Engineer: What surface of the target does the binder cover?

Analyst: A helical face of a protein annotated as an aminoglycoside phosphotransferase, from Caudoviricetes. The binder's second and third helices lie across a strip of leucines, isoleucines and alanines bordered by polar side chains. All structures and binding outcomes here come from computation, not measurement.

Engineer: The target sequence is MMARTLQDVEDARRRVNRIVNGWEAHYQHHLATTLLQRAKHTITNGGTHVVLSRKYQQILRDIDSLIDLADTRLKQHENNNQ

The starting binder, a 73-residue minibinder, is PSPEEALRILKEAASRIRDPLIRRTANNLVDDVVEAYAEGPPSKAVVNAIVDLAVILRGLAPADDEEDEDEDD

Predicted structure:
């Protein structure tokens, strides 16, 4: 079961990359943003004492930056389609 | 997965991102995870979140096969 996770990730990535150029591009970016927010909440909730660590705060900021970049690319994609 | 495995998966996913700004941000994330690991072992929840981040980063890396999209049309 543990080995399934890595291989499943590889298979999902290939399918998603093939579809990204089609009508599902906005869904791909929205899904990525949602998943990044979920990972952020998991890290925040997963270490009550540790979540206040400066190093974990930097991780949370990095995730925020990724969310912002993904949202920016989604908005650019929507604008180009208009 | 172990903390080391999760970190390796995250590093690999980050290195495959073609957008230079997103890739740089993902690499900063990897470095910050390394530093957090140096403070002490991450919780199980943190390790799981790192694996989720690796999956997300792989999804943000479009097929680097521009040749596949090229299809020789």

Taking the best design so far as the template each time, what does Asp32Asn do?

Analyst: It is predicted to be harmful. In helix 2, Asp32 rests against the target's Gln58, close to the like-charged Asp62. An amide should ease that repulsion, yet the design has no reliable pose, so contacts cannot explain the result.

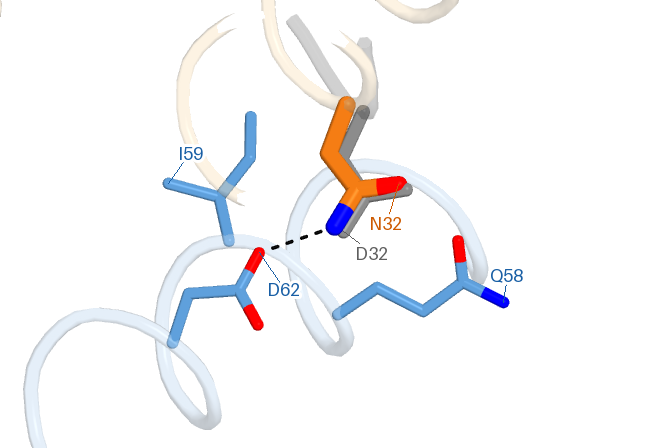
Asp32Asn near target Gln58, Ile59 and Asp62, with the old side chain gray, the new one orange and target residues blue. In every panel, a dashed line is a polar contact in that particular model; only those that persist from model to model count as bonds in the text.

Engineer: And Pro62Arg, in helix 3?

Analyst: This is a better predicted binder and becomes the template. Neither residue holds a steady target contact, but the pose shifts and binder Ala63 meets target Ala25. Removing a proline may let the helix settle differently.

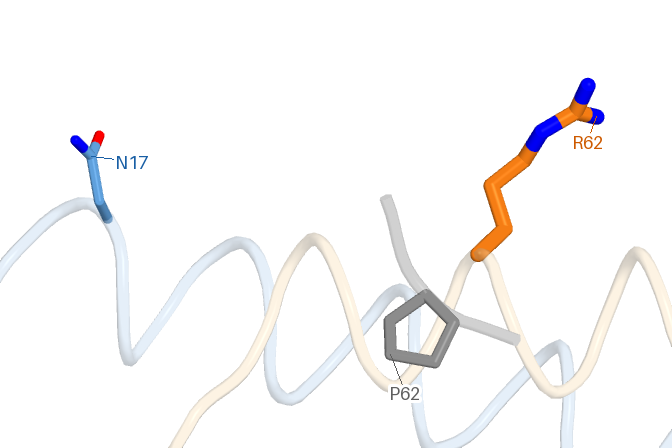
Pro62Arg with target Asn17.

Engineer: What about Glu67Leu?

Analyst: It is predicted to be harmless, with no real gain, so the template stands. Further along helix 3, the glutamate only grazes target Asn21, and the leucine only grazes target Arg73. Neither has much to grip in this pose.

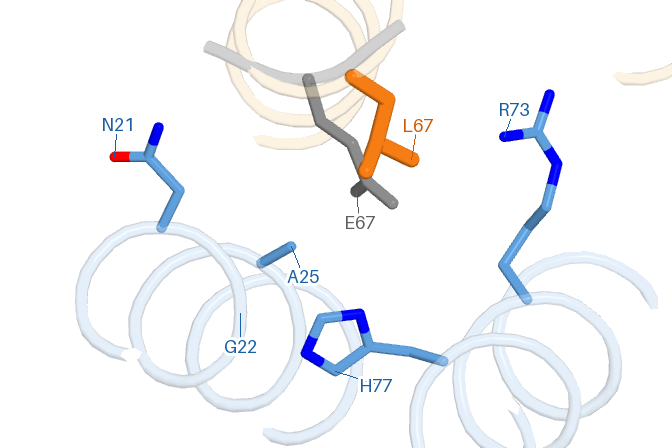
Glu67Leu with target Asn21, Ala25, Arg73 and His77.

Engineer: How does Ala26Gly/Lys44Gln fare?

Analyst: The pair is predicted to diminish binding sharply and is dropped. Ala26 lightly touches target Leu66, while Lys44 has no steady partner. No dependable pose remains. Glycine may destabilize helix 2, but the substitutions are not separated.

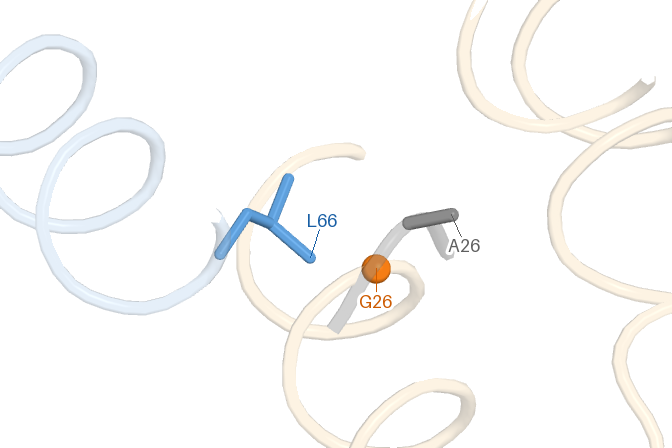
Ala26Gly with target Leu66.

Engineer: What comes of Gly59His/Ala63Leu, both in helix 3?

Analyst: It is a poorer predicted binder, so neither is kept. His59 hydrogen-bonds to target Gln28, which the glycine only brushes. Leu63 lies against target Gln28 and His29, whereas the alanine meets Ala25. The added contacts do not explain the loss, though two larger residues might crowd Gln28.

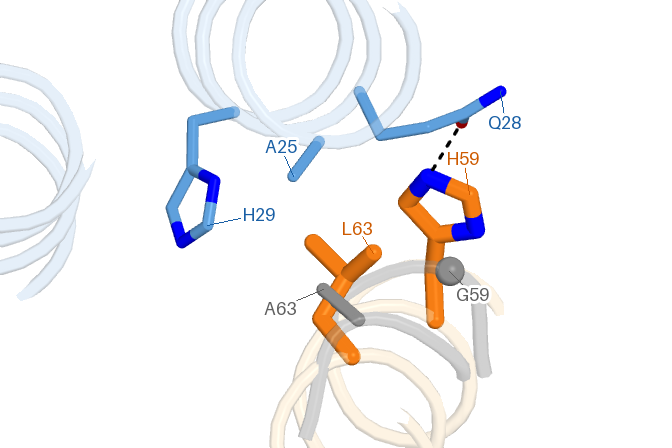
Gly59His/Ala63Leu with target Ala25, Gln28 and His29.

Engineer: And Glu35Trp/Glu69Tyr?

Analyst: That is predicted to be very harmful, and the template stays. Glu35 in helix 2 forms a salt bridge with target Lys55, while Glu69 has no stable contact. The variant cannot be placed with confidence. Losing the charge pair is a plausible cause, though the tyrosine may contribute.

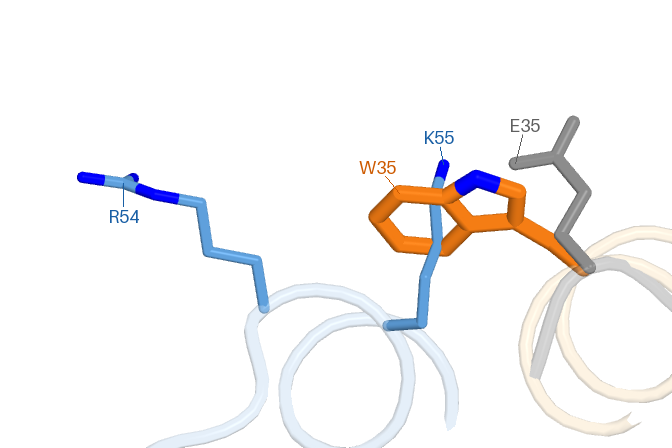
Glu35Trp, laid onto the earlier design's pose, with target Arg54 and Lys55.

Engineer: What happens with Leu29Arg/Asp70Glu?

Analyst: Predicted binding is greatly diminished, and both are discarded. Leu29 in helix 2 sits against target Ile59 and Asp62, while Asp70 has no consistent partner. The pose becomes uncertain. Arginine could in principle pair with Asp62, but its charge probably suits the neighboring hydrophobic surface badly.

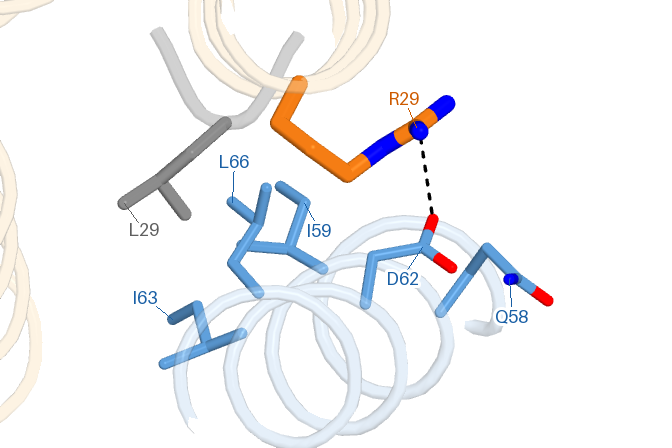
Leu29Arg with target Gln58, Ile59, Asp62, Ile63 and Leu66.

Engineer: What does Asn28Ser do?

Analyst: It makes a far poorer predicted binder and is not retained. Asn28 in helix 2 only skims target Asp62, yet with serine no convincing pose emerges. So faint a contact does not account for so large a loss.

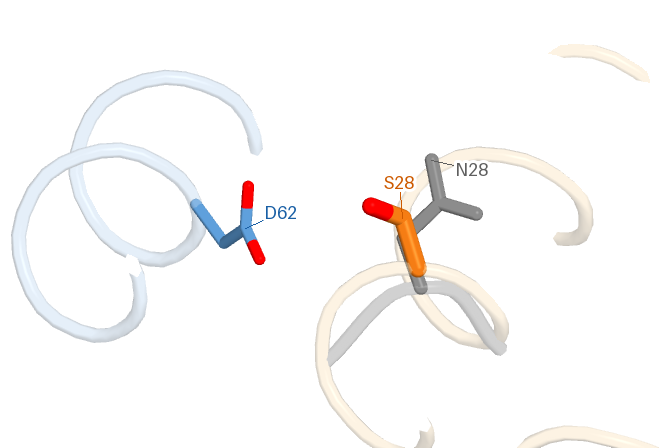
Asn28Ser with target Asp62.

Engineer: And Glu39Leu, at the end of helix 2?

Analyst: It is predicted to be strongly harmful, so the glutamate stays. Glu39 hydrogen-bonds to the target's loop residue Ser53 and lies along Lys55. Leucine's side chain cannot make that bond, and the design has no trustworthy pose, which suggests a polar anchor matters here.

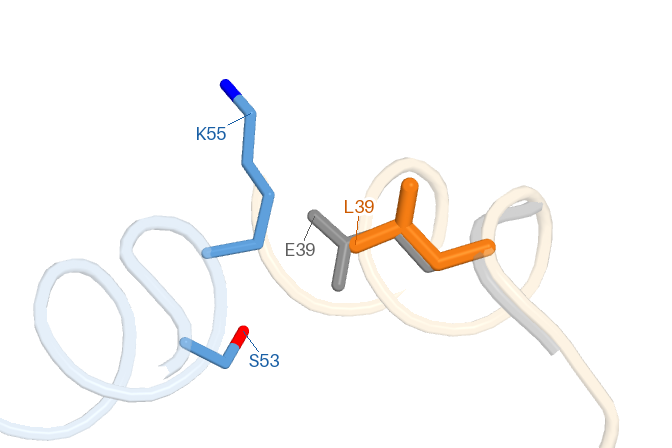
Glu39Leu, laid onto the earlier design's pose, with target Ser53 and Lys55.

Engineer: How about Asp32Asn/Ile56Gly?

Analyst: Together they are predicted to boost binding greatly, and both enter the template. Asn32 keeps the contact with target Gln58, adds Ile59, and hydrogen-bonds to Asp62 in place of a like-charge encounter. In helix 3, Ile56 presses on target Ala32, Leu35 and Leu36, which glycine hardly reaches. Elsewhere, binder Asp52 gains a salt bridge with target Arg38 and binder Ala49 reaches target Ala39, although binder Thr25 and Ala63 lose packing.

Removing bulk may let helix 3 seat more closely. Asp32Asn alone is predicted to be harmful in the starting binder, so context seems to matter, and neither substitution can take sole credit.

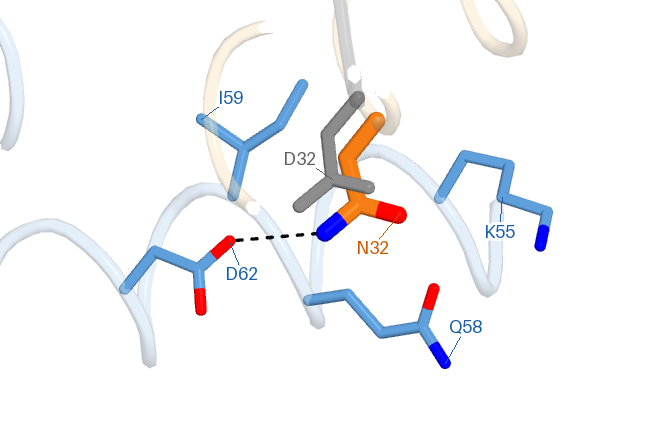
Asp32Asn with target Lys55, Gln58, Ile59 and Asp62.

Engineer: What about Glu69Met?

Analyst: Predicted binding is essentially unchanged, and so is the template. Methionine settles against target Asn21, which the glutamate only brushes. Extra packing on this polar edge appears to be worth little.

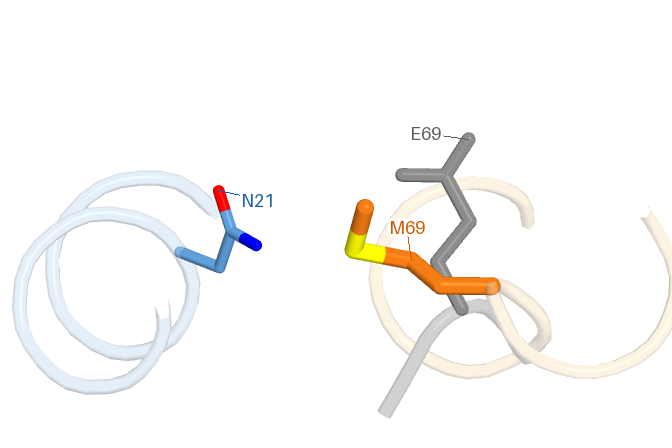
Glu69Met with target Asn21.

Engineer: And Ala63Tyr/Glu67Asn?

Analyst: The pair is predicted to be harmless but no improvement, and is left out. Ala63 scarcely touches target Ala25 and Gln28, whereas tyrosine spreads over Ala25, Arg73, Leu74 and His77. Asn67 keeps the glutamate's hydrogen bond to target His77 but gives up its salt bridge with Arg73, and binder Asp70 leaves target Arg18. Gains and losses may cancel.

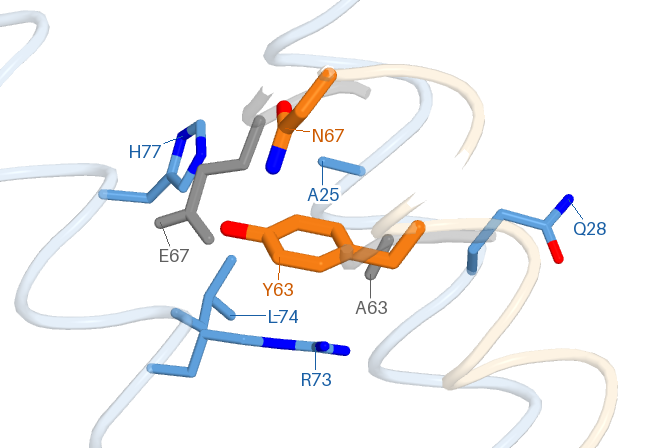
Ala63Tyr/Glu67Asn with target Ala25, Gln28, Arg73, Leu74 and His77.

Engineer: How does Ala36Ile/Leu60Phe compare?

Analyst: It is a poorer predicted binder and is set aside. Ile36 adds target Lys55 and Ile59 to the alanine's contact with Tyr56. Leu60 rests on target Ala32 and Ala70; phenylalanine trades Ala32 for Leu36 and Leu66, with a backbone hydrogen bond to Arg73. Meanwhile, binder Asn28 replaces Asn32 in bonding to target Asp62, and binder Val33 loses target Ile59. The added bulk may disturb an already close fit.

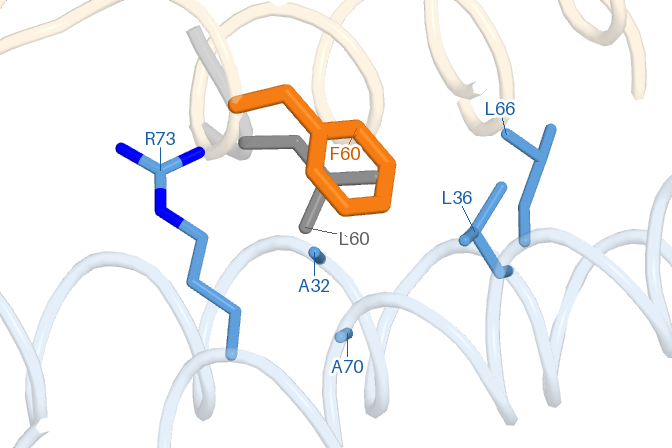
Leu60Phe with target Ala32, Leu36, Leu66, Ala70 and Arg73.

Engineer: What of Leu53Phe/Asp64Asn, in helix 3?

Analyst: They are predicted to diminish binding severely, and the template holds. Leu53 nestles among target Leu36, Ala39 and Ile63, and phenylalanine extends to Ile43 and Ile59 as well. Asn64 loses the aspartate's salt bridge with target Arg73, and binder Asp70 loses its hydrogen bond to target Asn21. Crowding, the missing charge pair or both could be responsible.

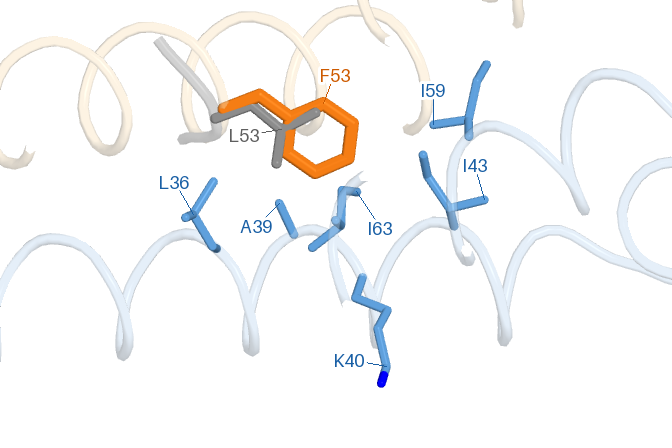
Leu53Phe with target Leu36, Ala39, Ile43, Ile59 and Ile63.

Engineer: And Ala26Pro/Pro42Ala?

Analyst: This is a much poorer predicted binder and goes no further. Pro26 meets target Leu66 more fully than alanine does, while the loop's Ala42 loses the proline's light touch on target Tyr56. Binder Leu21 also leaves target Leu69. Proline, like glycine at position 26, favors helices less than alanine, so helix 2 may suffer, though both designs carry a second substitution.

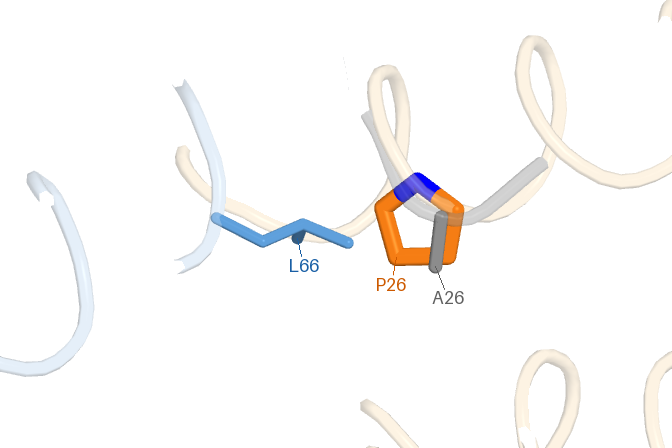
Ala26Pro with target Leu66.

Engineer: What does Ala36Asp/Ala45Gly do?

Analyst: It is predicted to be very harmful and is not adopted. Ala36 sits against target Tyr56, but aspartate only skims Tyr56 and Lys55. Position 45 just brushes target Thr42 either way. Binder Glu39 loses target Ser53 and Lys55, and binder Val46 loses Tyr56. A charge beside the aromatic ring, or a more flexible helix 3, may loosen this end of the interface.

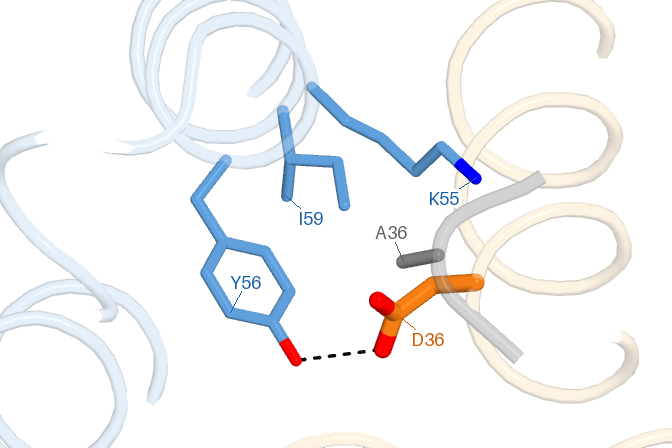
Ala36Asp with target Lys55, Tyr56 and Ile59.

Engineer: What about Gly59His/Glu67Leu?

Analyst: The combination is predicted to boost binding and becomes the template. Where glycine makes only glancing contact, His59 hydrogen-bonds to target Gln28 and lies against Leu31 and Ala32. Leu67 gives up the glutamate's polar bonds to target Arg73 and His77, but covers Ala25, Arg73, Leu74 and His77. Binder Asp68 now pairs with Arg73, perhaps compensating, and binder Ala63 settles on target Ala25 and Gln28.

On an earlier template, Glu67Leu is neutral and Gly59His is predicted to be harmful alongside Ala63Leu. The present pose may suit them better, but their shares are unresolved.

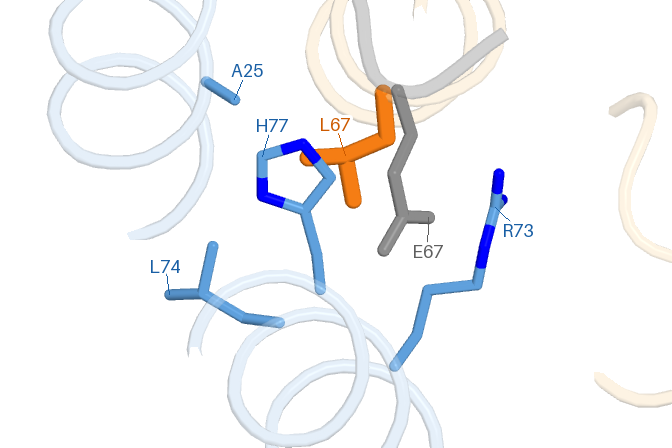
Glu67Leu with target Ala25, Arg73, Leu74 and His77.

Engineer: And Val55Ser, in helix 3?

Analyst: It is predicted to be harmless, without benefit, so valine remains. Serine keeps only a trace of the valine's contact with target Leu35, and binder Asp52 also leaves Leu35. That packing seems dispensable.

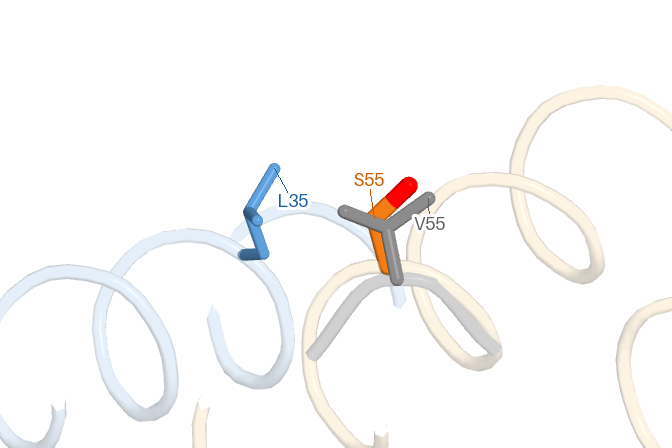
Val55Ser with target Leu35.

Engineer: How does Leu21Asp/Ala45Pro fare?

Analyst: It is about an equal predicted binder, leaving the template as it is. Asp21 lies against target Leu69 as the leucine does, and Pro45 grazes target Thr42 like the alanine. Both sit near helix starts, where aspartate and proline are often tolerated.

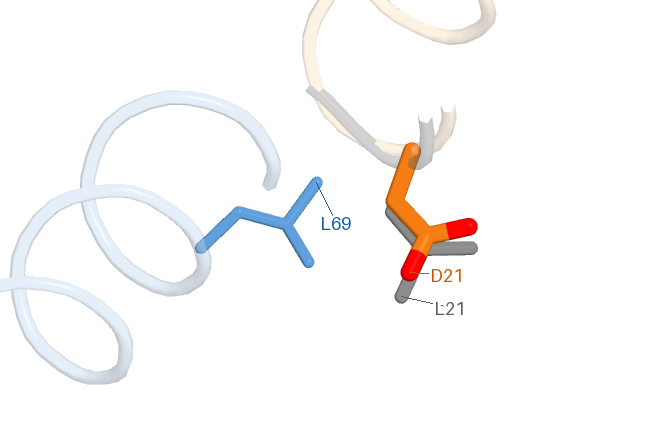
Leu21Asp with target Leu69.

Engineer: Which design is best overall?

Analyst: The one carrying Asp32Asn/Ile56Gly/Gly59His/Pro62Arg/Glu67Leu. It is a far better predicted binder than the start, with a confidently modelled interface. Its sequence is PSPEEALRILKEAASRIRDPLIRRTANNLVDNVVEAYAEGPPSKAVVNAIVDLAVGLRHLARADDELDEDEDD

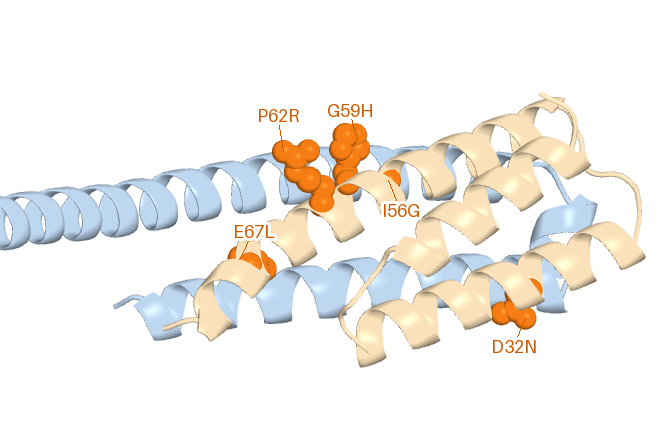
The final complex, with the target pale blue, the binder pale orange and side chains that differ from the start as orange spheres.

Engineer: What does this target want from a binder?

Analyst: The predictions favor a close-fitting hydrophobic center of modest side chains: binder Leu29 and Val33 on target Ile59, Ala36 on target Tyr56, and Leu53, Leu57 and Leu60 along target Leu36, Ile63, Leu66 and Ala70. Glycine at binder position 56 is favored together with Asn32, which hydrogen-bonds to target Asp62. On that background, His59 at target Gln28 and Leu67 beside target Leu74 are favored as a pair.

Around the center, they favor matched polar partners: binder Glu35 for target Lys55, Glu39 for Ser53, Asp52 for Arg38, and Asp64 and Asp68 for Arg73. Single substitutions support keeping binder Glu39 and Asn28 and replacing Pro62 with arginine, while binder positions 21, 55 and 69 look tolerant.

Mostly on evidence from paired substitutions, the predictions discourage charges at binder positions 29 and 36, aromatic bulk at 53 and 60, glycine or proline at 26, and removing the acids at 35 and 64. More contact alone does not make a better predicted binder, and a substitution's value can change with its partners and the pose.